How can a small protein hold a surface that mixes greasy side chains with positive charges? On this D-Ala-D-Ala carboxypeptidase family metallohydrolase from Fusobacterium, the site spans helices and a nearby loop, with isoleucines and leucine lying among lysine and arginines. A binder has to cover the hydrocarbon while leaving those charges a partner or access to water.

Target sequence: MKKSYFTVEEISRSEMANKSNIKNIPNRLELHNIETITIPQMNIIREFLGVPIIVNSGYRCKELNRKVGGVYNSKHLEGLAVDGIPKGLNLRECWNKLRDSKYASLLDQCILYEKRGFIHFGFTVGIPRQQFFEK

Starting nanobody (VHH): QVQLQESGGGLVQAGGSLRLSCAASGRTISNYLMGWYRQAPGKERELVATINRRGSTKYADSVRGRFTIARDNAKNTVYLQMNSLNPEDTAVYYCNAFLFSVLLGAPEDYWGQGTQVTVSS

Here is the predicted structure of the unmutated complex.
Amino acid sequence: MKKSYFTVEEISRSEMANKSNIKNIPNRLELHNIETITIPQMNIIREFLGVPIIVNSGYRCKELNRKVGGVYNSKHLEGLAVDGIPKGLNLRECWNKLRDSKYASLLDQCILYEKRGFIHFGFTVGIPRQQFFEK
Amino acid sequence: QVQLQESGGGLVQAGGSLRLSCAASGRTISNYLMGWYRQAPGKERELVATINRRGSTKYADSVRGRFTIARDNAKNTVYLQMNSLNPEDTAVYYCNAFLFSVLLGAPEDYWGQGTQVTVSS
């Protein structure tokens, strides 16, 4: 039995959605992406980094994405992104470790938001671009 | 299942060259991230080079400019050309094939048995 560190509920949870009375519920395609792409690959990354990753933001429906100022083509809209906070390791060191490993091949984009204090893990149904950069 | 068999290792003098091959069987490797790793006695296995399905390569700093990874999908084989070898390159070299399988919901992560490279001074 393969354990999972993440759940659909965790990926879809949003305090902003709750405060704003927004139902942040993935549709059938978005749920498929979360279950078959995002969660399994986040599990691999979590196992590799060896520390918990707190989901700051995962799936966003269109209404929530507009509310939080997300771009119109955000991967969060497709259930293909997680903004996460590794606990117990330096944020930049986690980003570097991932970039310099074979697990970089899982990621379409991996963006270090050092000042804001999280990493954006972006996935794709296609061939990952392995783009690592900072914002 | 993918089976990987390394070959081409051996004893070589410092400054010399060696070419490793990794023959794959069972499935085509065209979609896999292929890589070479090495492990010296008393040390952990370390990444040497990778080549993705589109041919893009990455190298460890210690080998950049001296080693070249290449893939030949028609022969289902990956190569590591090692030039300007020094004694610190002495290690067992392992071939790796890696792919996230959406069908399985899990990574496919295959290793060969390794081939010894020994660089004498």

All structures and effects described here came from computation, with nothing measured by experiment. Residues are numbered sequentially along each chain, not by an antibody scheme.

## Mutant 1: positions 105, 107 and 109

With lysine in place of Gly105, arginine in place of Pro107 and threonine in place of Asp109, predicted association was strongly disfavored relative to the starting design. In the binder's CDR3, Gly105 had grazed target Pro40, Pro107 had rested on target Ile44, and Asp109 had formed a salt bridge with target Lys102. The mutant had no reliable placement. Extra positive charge may suit this site poorly, though no one change could be blamed.

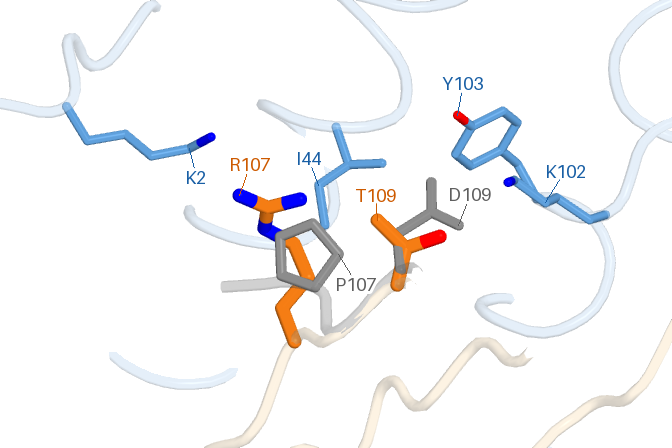
Arg107 and Thr109 overlaid on the earlier pose near target Ile44 and Lys102, with old side chains gray, new ones orange and target residues blue. Each close-up shows one of several predicted models, with close polar atoms joined by dashes; the description keeps to bonds found in a majority of the models.

## Mutant 2: position 103

According to the prediction, valine in place of Leu103 made the binder no better or worse at holding the target. Neither side chain kept a steady contact from this CDR3 position, which probably explains the tolerance. Leucine stayed.

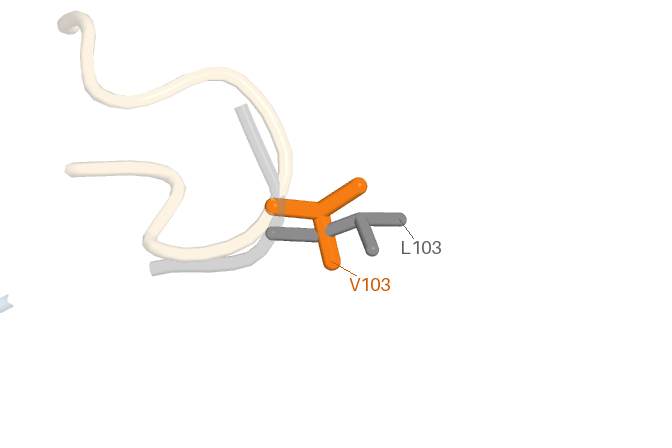
Valine in place of Leu103, with no target residue near enough to draw.

## Mutant 3: position 53

Glutamine in place of Arg53 looked like a wash in silico. The CDR2 arginine had leaned on target Ile127, whereas glutamine only brushed target Gln130. Meanwhile, binder Arg54 gained a hydrogen bond to the backbone of target Ile127, perhaps offsetting the loss. The change was not kept.

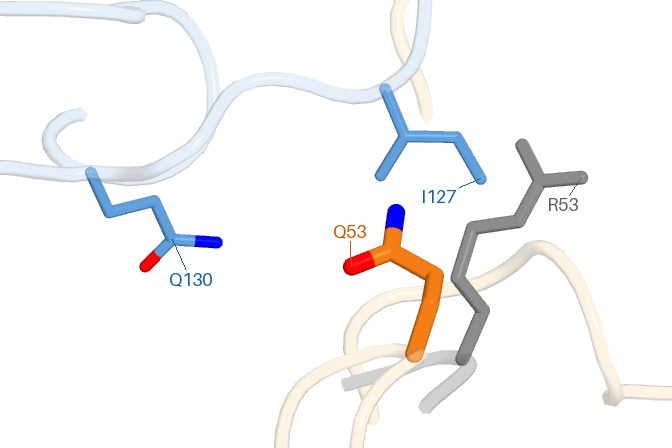
Glutamine in place of Arg53, beside target Ile127 and Gln130.

## Mutant 4: positions 53, 54 and 96

Tyrosines in place of Arg53, Arg54 and Asn96 came out far worse than the running best in the calculation. Both arginines had lain against target Ile127, while Asn96 had scarcely reached target Lys102. No dependable complex emerged. Rigid rings may fit the target loop less readily than flexible arginines, although the added bulk at binder position 96 could also be responsible.

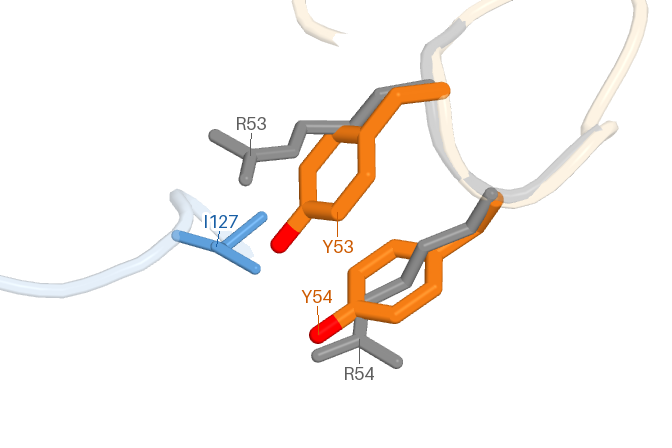
Tyrosines in place of Arg53 and Arg54, overlaid on the earlier pose near target Ile127.

## Mutant 5: positions 54, 58 and 100

Phenylalanine in place of Arg54, glutamine in place of Lys58 and lysine in place of Phe100 gave a far worse predicted binder. Arg54 had touched target Ile127, Lys58 had hydrogen-bonded to the backbone of target Arg99, and Phe100 had nestled among target Pro40, Gln41, Ile44 and Leu106. A charge in that largely nonpolar patch is a plausible culprit, but the mutant's position was too uncertain to tell.

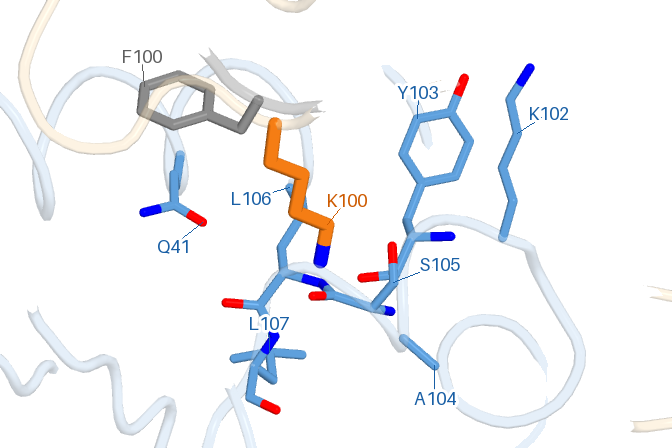
Lysine in place of Phe100, overlaid on the earlier pose near target Gln41, Tyr103 and Leu106.

## Mutant 6: position 100

The mutant with tryptophan in place of Phe100 was predicted to engage the target far less strongly than the running best. Phenylalanine had fitted against target Pro40, Gln41, Ile44 and Leu106, but tryptophan left no convincing binding mode. Being aromatic was evidently not enough, and the larger double ring may have exceeded the available space.

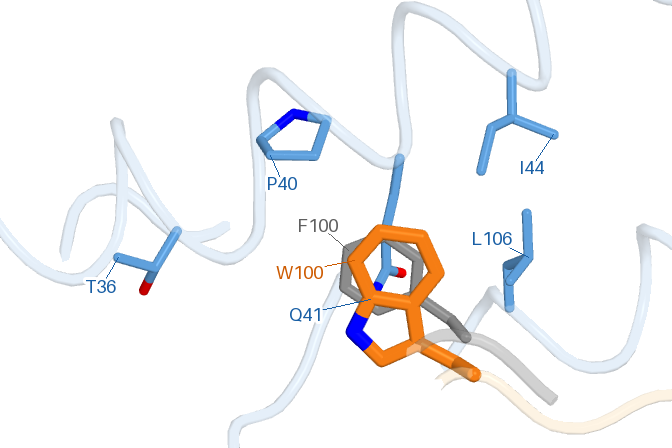
Tryptophan in place of Phe100, with target Pro40, Gln41, Ile44 and Leu106.

## Mutant 7: position 107

With isoleucine in place of Pro107, modelled association was favored over the running best. Both residues sat against target Ile44, so the contact partner alone did not explain the gain. A branched hydrocarbon may cover that isoleucine better, or removing proline's constraint may let CDR3 settle more comfortably. This mutant became the running best.

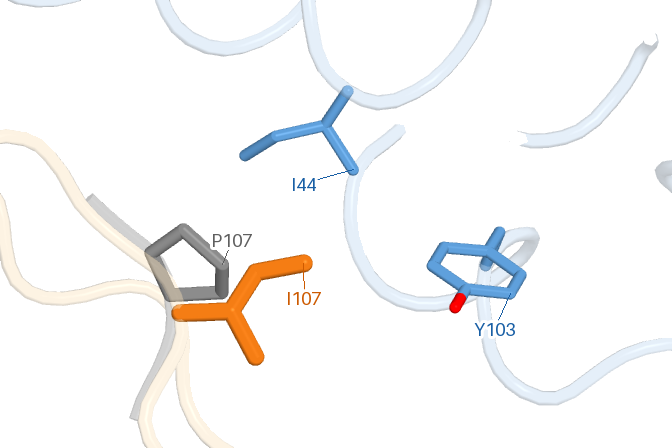
Isoleucine in place of Pro107, near target Ile44 and Tyr103.

## Mutant 8: positions 98, 105 and 109

By the prediction, glycine in place of Phe98, serine in place of Gly105 and leucine in place of Asp109 made the binder much worse at holding the target. Phe98 had covered target Lys102, Tyr103 and Leu106, the Gly105 backbone had by now found a hydrogen bond to target Lys2, and Asp109 had paired with target Lys102. Taking both a ring and a countercharge from that last lysine may explain why no trustworthy arrangement appeared.

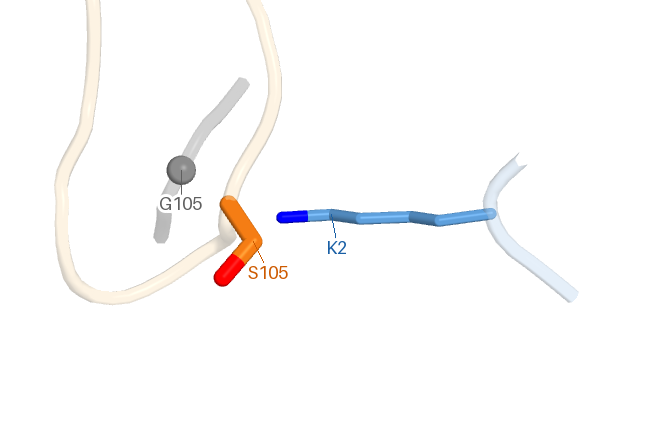
Serine in place of Gly105, overlaid on the earlier pose near target Lys2.

## Mutant 9: positions 99, 102 and 105

Arginine in place of Leu99, isoleucine in place of Val102 and leucine in place of Gly105 looked like an upgrade in silico. Binder Val102 had only skimmed target Thr36, while the longer isoleucine pressed against both Thr36 and Ile37. Binder Leu105 traded glycine's hydrogen bond to target Lys2 for packing on target Thr36. Binder position 99 had no lasting contact before or after.

Elsewhere, binder Arg54 gained contact with target Arg129, and binder Phe100 lost contact with target Leu106. Wider nonpolar coverage of the helix is a reasonable explanation for the gain, though no change was tested alone. All three joined Ile107 in the running best.

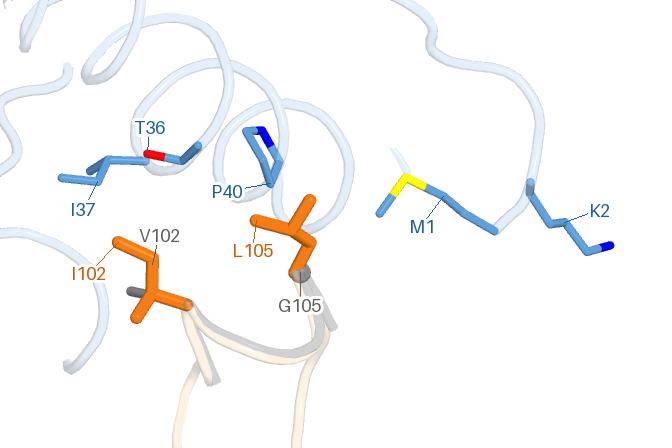
Leucine in place of Gly105 and isoleucine in place of Val102, near target Lys2, Thr36, Ile37 and Pro40.

## Mutant 10: position 109

Against the running best, lysine in place of Asp109 was computed to be far worse. The aspartate had formed the salt bridge with target Lys102, and after the charge reversal the binder could not be placed with confidence. Most likely an attraction had become a repulsion.

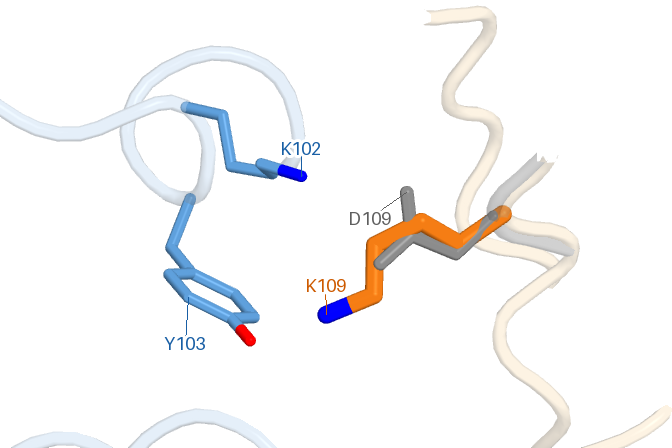
Lysine in place of Asp109, overlaid on the earlier pose near target Lys102 and Tyr103.

## Mutant 11: position 106

Glycine in place of Ala106 brought essentially no change in predicted binding. Alanine had made no steady contact, and glycine only grazed target Lys2 and Ile44. Binder Leu105 also reached target Pro40, without evident benefit, so alanine stayed.

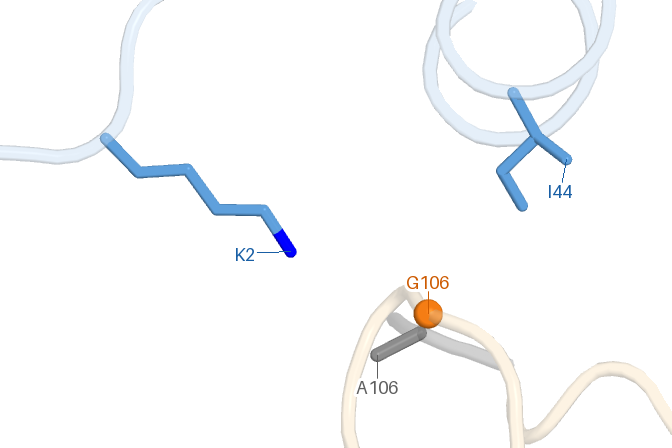
Glycine in place of Ala106, near target Lys2 and Ile44.

## Mutant 12: positions 33, 98 and 109

The mutant with phenylalanine in place of Leu33, tyrosine in place of Phe98 and phenylalanine in place of Asp109 engaged the target far less strongly in the model. All three original residues had met target Lys102, with Leu33 of CDR1 also touching target Ser105 and Phe98 touching target Tyr103. No clear pose remained. Crowding around the lysine, loss of its salt bridge, or both could account for this.

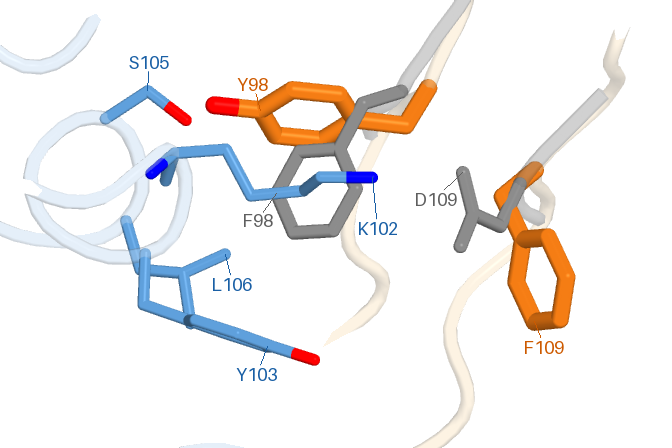
Tyrosine in place of Phe98 and phenylalanine in place of Asp109, overlaid on the earlier pose near target Lys102, Tyr103 and Ser105.

## Mutant 13: positions 100, 102 and 109

With leucine in place of Phe100, phenylalanine in place of Ile102 and glycine in place of Asp109, predicted association was heavily disfavored. Phe100 had packed against target Pro40, Gln41 and Ile44, and Ile102 against target Thr36 and Ile37. The changes reshaped both side chains and removed the acid facing target Lys102. Without a credible complex, their separate effects remained unclear.

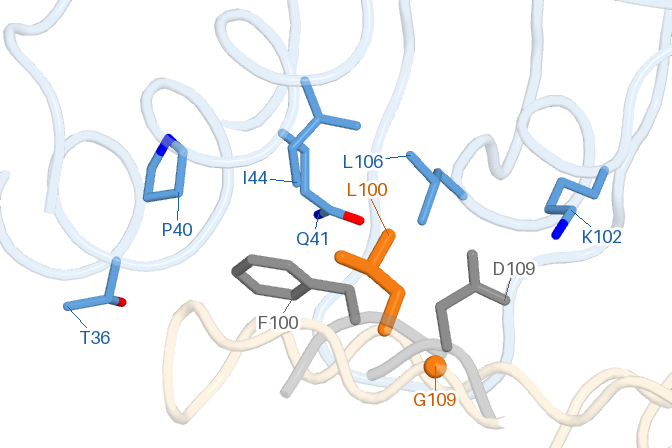
Leucine in place of Phe100 and glycine in place of Asp109, overlaid on the earlier pose near target Pro40, Ile44 and Lys102.

## Mutant 14: position 108

According to the prediction, aspartate in place of Glu108 made the binder worse at holding the target. Neither acid touched the target consistently, yet binder Arg54 lost its hydrogen bond to the backbone of target Pro128 and its packing on target Arg129. The shorter side chain may have shifted the binder indirectly, but local contacts offered no explanation.

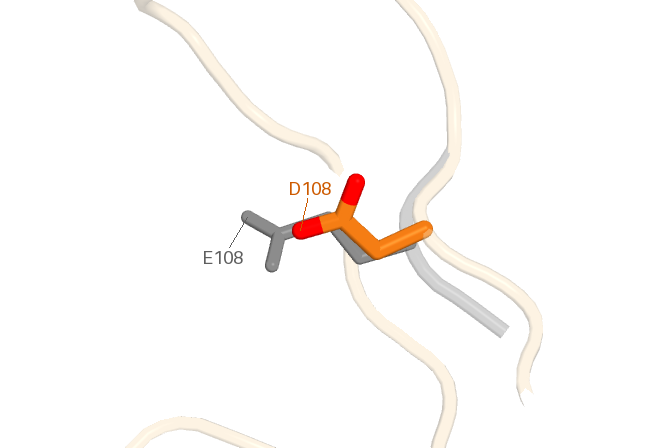
Aspartate in place of Glu108, with no target residue near enough to draw.

## Mutant 15: positions 31, 105 and 108

Threonine in place of Asn31, isoleucine in place of Leu105 and aspartate in place of Glu108 looked like a downgrade in silico. Binder positions 31 and 108 had no stable contacts either way. Ile105 kept contact with target Thr36 and added target Pro40, while binder Phe100 regained target Leu106. However, binder Arg54 lost the same two loop contacts as in the previous mutant, which casts suspicion on the shared aspartate.

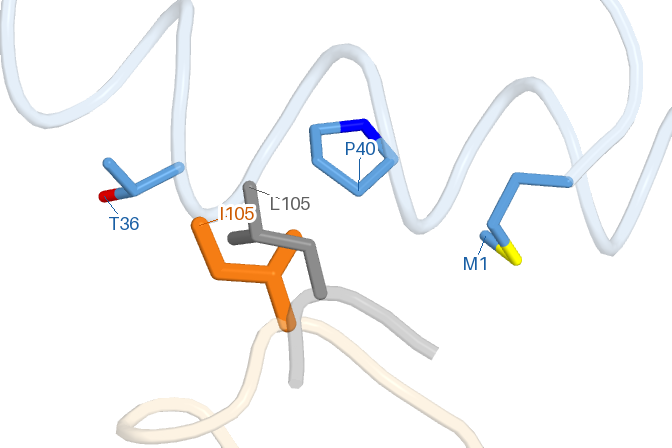
Isoleucine in place of Leu105, near target Met1, Thr36 and Pro40.

## What this target wants

The overall best was mutant 9, predicted to bind far better than the start and with a confidently modelled interface. It carried four new CDR3 residues: Arg99, Ile102, Leu105 and Ile107.

Final sequence: QVQLQESGGGLVQAGGSLRLSCAASGRTISNYLMGWYRQAPGKERELVATINRRGSTKYADSVRGRFTIARDNAKNTVYLQMNSLNPEDTAVYYCNAFRFSILLLAIEDYWGQGTQVTVSS

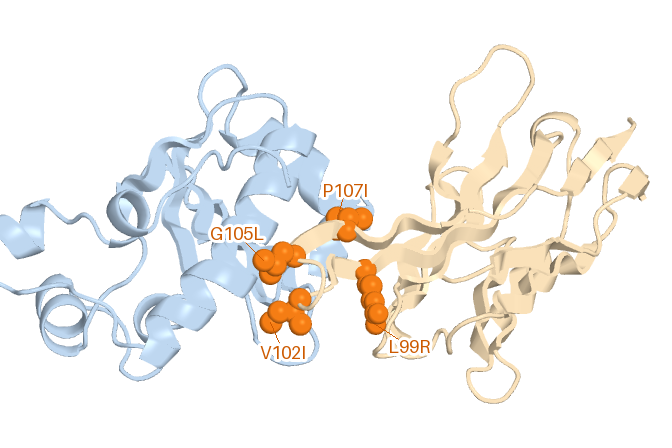
The final complex, with the target pale blue, the binder pale orange and side chains that differ from the start as orange spheres.

The predictions favored a nonpolar CDR3 face along the target helix from Thr36 to Ile44: phenylalanine at binder position 100, with branched aliphatic side chains at 102, 105 and 107. Around target Lys102, they favored keeping binder Leu33 and Phe98 for packing and Asp109 for its negative charge. Every mutant lacking that aspartate fared far worse, although only the charge reversal was tested alone.

In the binder's CDR2, Asn52 and Arg54 offered hydrogen bonds to the target loop from Ile127 to Gln130, and Lys58 offered one to the backbone of target Arg99. Binder positions 53, 103 and 106 each tolerated a modest change. The predictions argued against tryptophan at binder position 100, a positive charge at 109, and shortening Glu108, even though that residue made no steady contact with the target.